A minibinder against a bacterial nitrogen regulatory protein

Our starting design is a 63-residue minibinder that rests its first and third helices against a largely helical face of a nitrogen regulatory protein from Chromobacteriaceae. All the structures and binding effects we discuss are predicted by computation, and none has been measured.

The target sequence, possibly one domain of the protein: MQTLADICRCGDILLDVDIPDKRQLFEYAARQLGQRHALNAPALQAALQQREATGSTALGHGLALPHARVEGLAGARALFIGLKRGLDFGAPDQEAVRGALVLLLPRDTRAPHLQLLAEIARIFAERPFRAELAACRQPEQVDRLFQRWSDPEPGNDPHFMLDSNRYFLDAEACLRPDYSVRRKVTARF

The starting binder: MFDFYLKNFSEEEKKLFSSLDFILKYLPGMISPEEYREGKRVLESEDIEEVRKIMRKLIDIIL

Folding the sequences together gives this model.
Amino acid sequence: MQTLADICRCGDILLDVDIPDKRQLFEYAARQLGQRHALNAPALQAALQQREATGSTALGHGLALPHARVEGLAGARALFIGLKRGLDFGAPDQEAVRGALVLLLPRDTRAPHLQLLAEIARIFAERPFRAELAACRQPEQVDRLFQRWSDPEPGNDPHFMLDSNRYFLDAEACLRPDYSVRRKVTARF
Amino acid sequence: MFDFYLKNFSEEEKKLFSSLDFILKYLPGMISPEEYREGKRVLESEDIEEVRKIMRKLIDIIL
Repeated sequence: MQTLADICRCGDILLDVDIPDKRQLFEYAARQLGQRHALNAPALQAALQQREATGSTALGHGLALPHARVEGLAGARALFIGLKRGLDFGAPDQEAVRGALVLLLPRDTRAPHLQLLAEIARIFAERPFRAELAACRQPEQVDRLFQRWSDPEPGNDPHFMLDSNRYFLDAEACLRPDYSVRRKVTARF
Repeated sequence: MFDFYLKNFSEEEKKLFSSLDFILKYLPGMISPEEYREGKRVLESEDIEEVRKIMRKLIDIIL
């Protein structure tokens, strides 16, 4: 599975971008991604707007994860946009968005892409991550930050379609009935 | 929270339970409060067919 660090490298990071609203953010992102990947920019903008219209992609704490499934991709593509001014995204905490990771997904796979979104959301939920991101002034700093926080060992990721005993064992350590039948995994608590 | 001890799930099935829990934890803002509550109820039911069904639904809603 692709990670945040796999899909968003230094050249995919744009900081101090001055954009007045969400529609123009999607237009800008579509132009950038269209140029980079030889895709139809108006179609990308429409796809992003259509997905956003079904429900806000804001994560809270000034971050958003706008995304859409699009034709012509072999893998996920990303663009991180650090905004000079906060944008209204209808966030659950009502905070203006200052950072948006725009994600384009292939149409032919679904479960691995939901897992990718959830993994990015997990990273963005961490206060130490957000504090470091806010201190970044150059794309190279953001690139290094993404690399440090991405799991470099895909076998440790909770994947729908991958065989990983490790994730279940970690979750299992938190589970117990109040009374009980002895567990096949552990004999003691 | 899973009661792993009372059910004999395959490794693939256990991964589906964990994946649902992970998605509810980190993407709750992309689903309705009712969908979130349904997901939590399905996790507690330990019914793998209900987990498969809600996972397909959440993929369609979120992506």

From the binder's first helix, Phe22, Ile23, Tyr26 and Leu27 cover a target helix between Leu114 and Arg122, while Ser18 meets target Tyr167 and Met30 meets Thr57 and His67. From the third helix, Ile59 lies against target Arg110, Ala111 and Leu114, and Asp60 forms a salt bridge with Arg110. Binder Ile62 touches Leu114 and makes backbone hydrogen bonds with target Arg51 and His67, and the terminal Leu63 sits by Arg110, His113 and Leu117.

Each variant is compared with the reference, the best design up to that point. Mutations are always in the binder.

We begin with F2Y/I59M, which is expected to enhance affinity. Position 2, in a loop, has no lasting contact as either residue. Met59 keeps the isoleucine's partners and also reaches target Leu175, plausibly because it is longer and more flexible. The binder shifts, bringing its Leu27 onto target Ala121 and its Arg52 onto Leu175, while Leu63 leaves Leu117. The contacts point to the methionine, though the mutations are not separated. This variant becomes the reference.

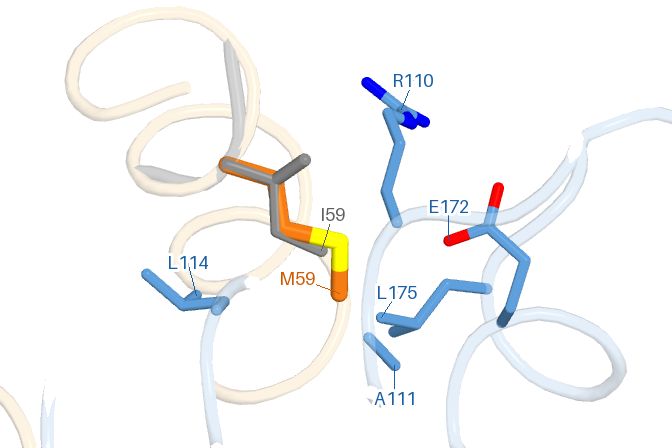
I59M near target Arg110, Ala111, Leu114 and Leu175, with the old binder laid onto the new pose; the old side chain is gray, the new one orange and the target's residues blue. In every panel, a dashed line is a polar contact in that particular model; the text goes by what most predictions agree on, which may be fewer bonds.

D3E/D21L is expected to reduce affinity. Neither aspartate had a steady partner. Now Glu3, in the opening loop, pairs with target Arg166 and touches Phe168, and Leu21 in the first helix meets target Tyr167 and Leu169. The binder's N-terminus gains backbone hydrogen bonds, while its third helix lets go of Leu175. New contacts, then, need not add up to a predicted gain.

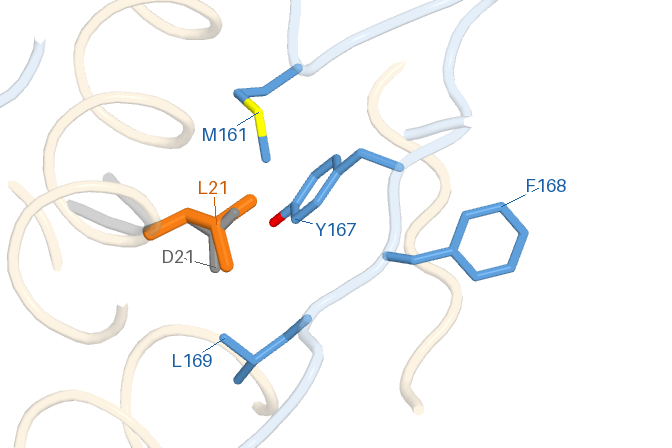
D21L beside target Tyr167, Phe168 and Leu169, with the old binder laid onto the new pose.

With E12D/L27V we expect a weaker binder. Both side chains, in the first helix, get shorter. Asp12 loses the glutamate's contact with target Cys174, and Val27 keeps Leu117 but no longer reaches Ala118 or Ala121. Alanines leave room on a helix surface, and valine may be too short to fill it.

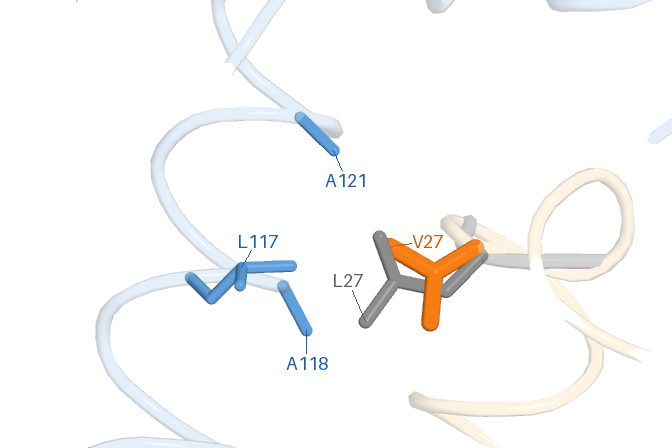
L27V facing target Leu117, Ala118 and Ala121, with the old binder laid onto the new pose.

E12D/I62R is expected to reduce affinity sharply, and the binder can no longer be placed reliably. Since the previous variant tolerated Asp12 well enough to dock, suspicion falls on Arg62. It replaces a hydrophobic contact with target Leu114 by a positive charge near target Arg51.

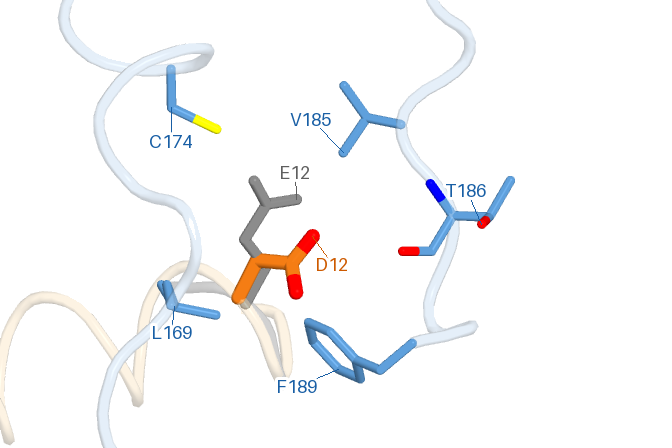
E12D near target Leu169 and Cys174, with the variant laid onto the earlier design's pose.

For E12Y/R52H, the expectation is a much weaker binder. Tyr12 trades Cys174 for target Ala173, Arg176 and Tyr179, hydrogen bonding to the Ala173 backbone. In the third helix, His52 gives up Leu175 and only grazes that region. Binder Lys15 gains a salt bridge with target Asp170, but Ile23 leaves Leu114 and Leu27 leaves Ala118. Peripheral gains seem to come at the expense of the hydrophobic center.

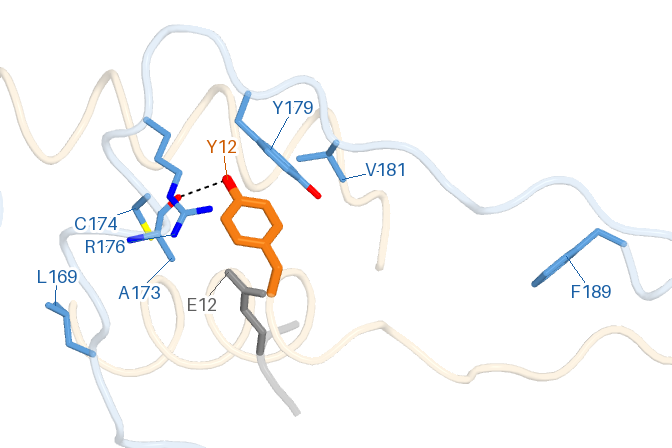
E12Y among target Ala173, Cys174, Arg176 and Tyr179.

E12G/L63A is likewise expected to reduce affinity greatly. Gly12 hardly reaches target Cys174, and glycine tends to destabilize a helix. Ala63 merely brushes the target, where leucine lay against Arg110, His113 and Leu114. The same Lys15 salt bridge appears, and binder Ile23 again comes off Leu114. Either truncation could be responsible.

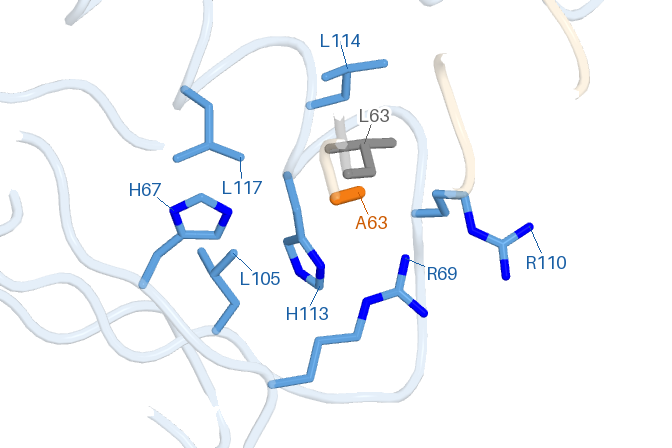
L63A beside target Arg110, His113, Leu114 and Leu117.

I23M/I62E is expected to be a far weaker binder, with no dependable docking to inspect. Both isoleucines rested on target Leu114, one from the first helix and one from the third. Position 62 has now been given a charge of each sign, which suggests that simple repulsion is not the whole story, although Met23 may contribute here.

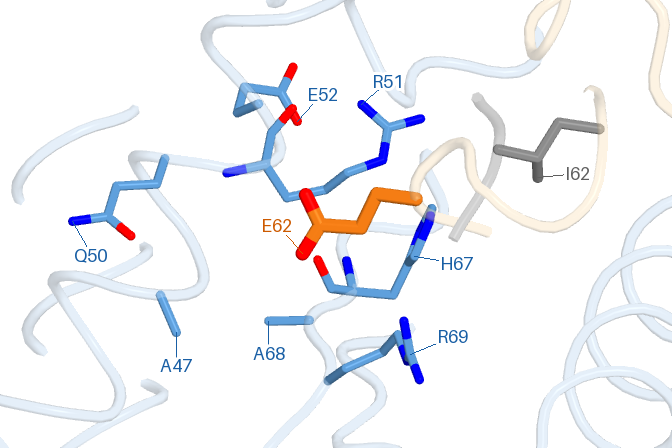
I62E near target Arg51, His67 and Arg69, with the variant laid onto the earlier design's pose.

We expect L27Y/R56Y to reduce affinity severely, and its placement is also uncertain. Leu27 fitted against target Leu117, Ala118 and Ala121, where a rigid ring with a hydroxyl may be hard to accommodate. Arg56, in the third helix, touched target Leu175 and hydrogen bonded to its backbone, so there is a second possible cause.

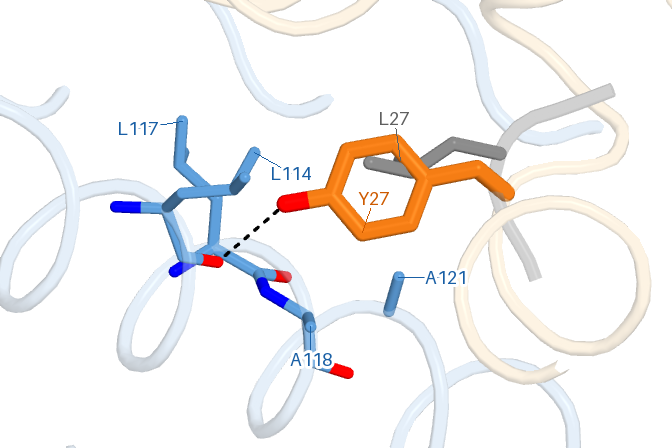
L27Y with target Leu114, Leu117, Ala118 and Ala121.

Next, E12F/M30P is expected to bind much more weakly, and no convincing complex emerges. Glu12 had touched target Cys174, and Met30 had lain on Thr57 and His67. Proline lacks the amide hydrogen that a helix uses and could distort this end of the first helix, though we cannot clear the phenylalanine.

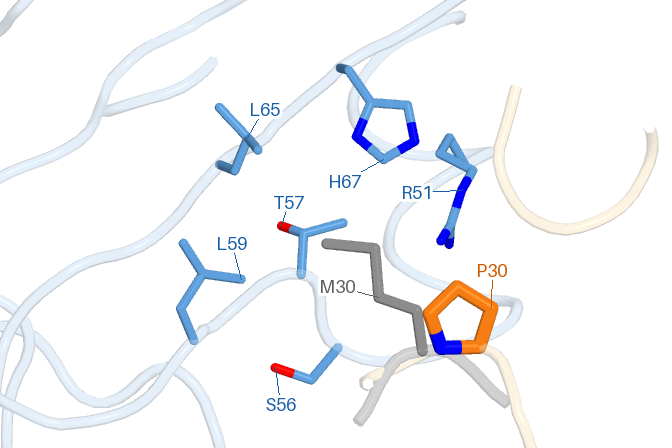
M30P near target Thr57 and His67, with the variant laid onto the earlier design's pose.

A large drop in affinity is expected for R56Q/I62M. Gln56 loses target Leu175 and only skims Arg110, and binder Arg52 and Met59 leave Leu175 too. Yet Met62 preserves the backbone hydrogen bonds and the Leu114 contact. Isoleucine's branched shape may matter, but the contacts do not readily explain a loss this big.

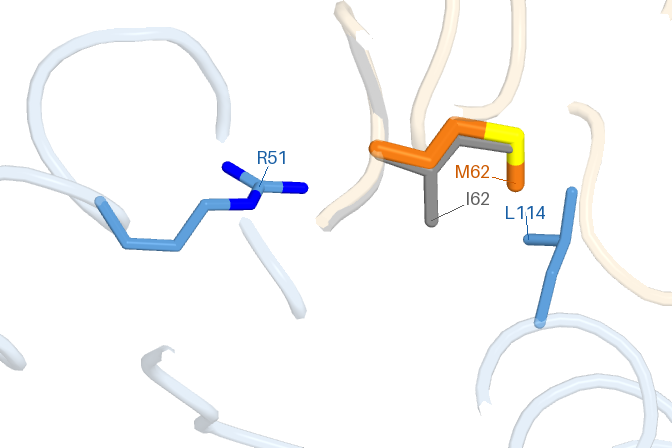
I62M between target Arg51 and Leu114, with the old binder laid onto the new pose.

F22T/L27M is expected to be a stronger binder. Phe22 spread over target Ala118, Glu119, Arg122 and Phe168, whereas Thr22 touches just Ala118. Met27 retains Leu117, Ala118 and Ala121. Perhaps a smaller residue and a more pliable one let the first helix settle better, but the contacts show no clear gain. Indeed, binder Met30 leaves His67, Arg52 leaves Leu175, and Arg56 loses its hydrogen bond there, so those interactions appear dispensable. Both mutations join F2Y/I59M in the new reference.

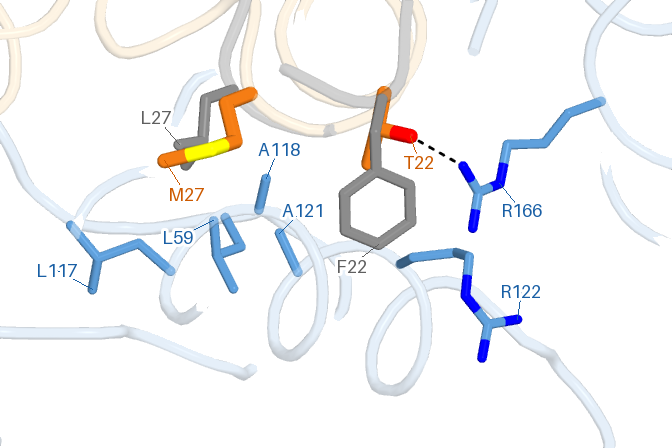
F22T/L27M against target Leu117, Ala118, Ala121 and Arg122, with the old binder laid onto the new pose.

K15I/M30I is expected to reduce affinity substantially. In the first helix, Ile15 makes only glancing contact with target Gln115, which the lysine lay against, and Ile30 still meets Thr57. Long, flexible side chains may suit these polar neighbors better than stiff, branched ones, though so small a change in contacts leaves the size of the effect unexplained.

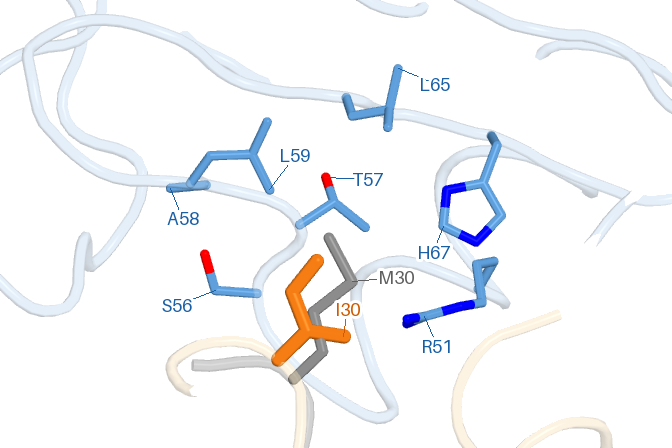
M30I near target Ser56, Thr57 and His67.

S18L/D21L is expected to give a weaker binder. Ser18 has no steady partner in the reference, and Leu18 finds target Met161. Leu21 exchanges the aspartate's contact with Tyr167 for Ser164 and Phe168. Meanwhile binder Met27 slips off Leu117 and Ala118, and Met59 off Ala111. The added leucines may draw the binder away from its central packing.

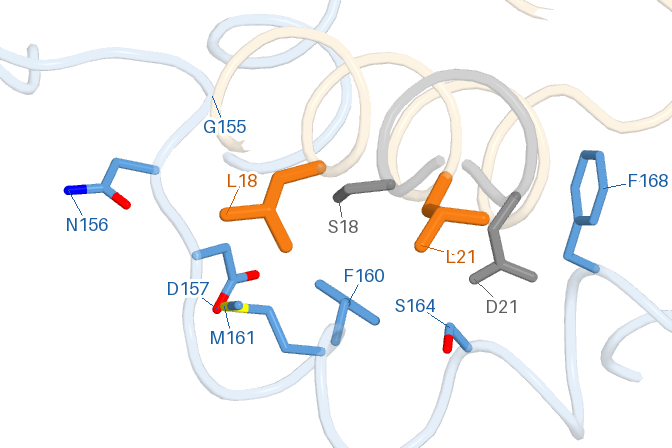
S18L/D21L beside target Met161, Ser164 and Phe168.

D21N/I23L, a conservative pair, is expected to reduce affinity. Asn21 moves from target Tyr167 to Phe160, Leu23 keeps Leu114 and adds Ala118, and binder Met30 regains His67. These contacts offer no obvious reason. This variant does share the removal of the negative charge at position 21 with both D21L variants, so that charge may be useful.

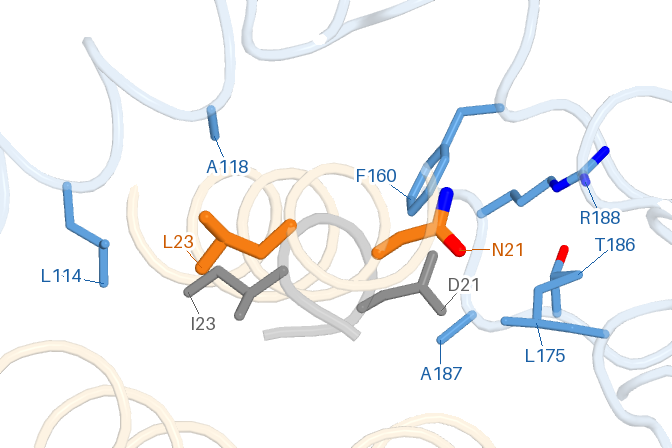
D21N/I23L with target Leu114, Ala118 and Phe160.

With F4V/M27V, a weaker binder is expected. Loop position 4 has no stable contact before or after. Val27 holds target Leu117 but loses Ala118 and Ala121, just as it did earlier. Seeing this with a different companion mutation strengthens the inference that position 27 needs reach.

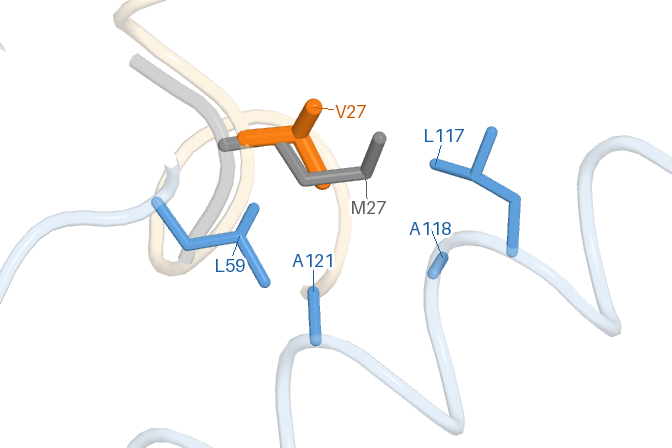
M27V facing target Leu117, Ala118 and Ala121.

The best design overall is therefore F2Y/F22T/L27M/I59M. Its interface is confidently predicted, and it is expected to be a much stronger binder than the starting design.

Its sequence: MYDFYLKNFSEEEKKLFSSLDTILKYMPGMISPEEYREGKRVLESEDIEEVRKIMRKLMDIIL

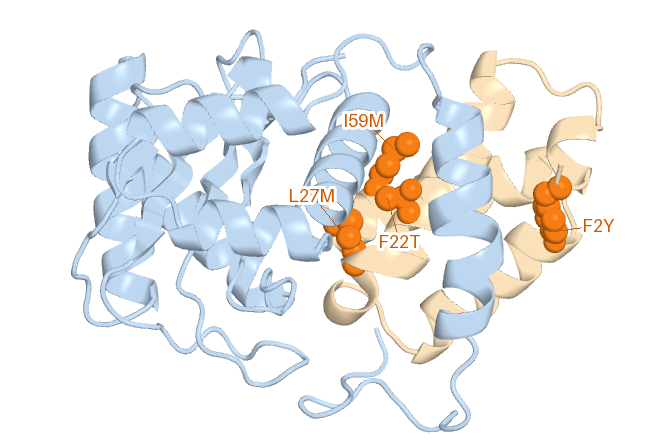
The final complex, with the target pale blue, the binder pale orange and the side chains that differ from the start as orange spheres.

So what does this target want? The predictions favor hydrophobic coverage of its helix from Arg110 to Ala125. Binder Ile23, Met59, Ile62 and Leu63 gather around target Leu114, and Met27 spans Leu117, Ala118 and Ala121. A small Thr22 sits on Ala118, with Tyr26 lying along Ala121, Arg122 and Ala125. Long, flexible, nonpolar side chains are favored at 27 and 59, and isoleucine at 62, whose backbone bonds to target Arg51 and His67.

Around that center, the predictions favor keeping Met30 on target Thr57, Lys15 on Gln115 and Asp21 on Tyr167, as well as Glu12. Salt bridges from binder Asp60 to Arg110 and Lys25 to Asp170 complete the modelled interface. Because mutations came in pairs, each preference is an inference. With that caution, the predictions argue against valine or tyrosine at 27, charge at 62, proline or isoleucine at 30, shortening Leu63, and extra peripheral contacts that pull the binder off the central helix.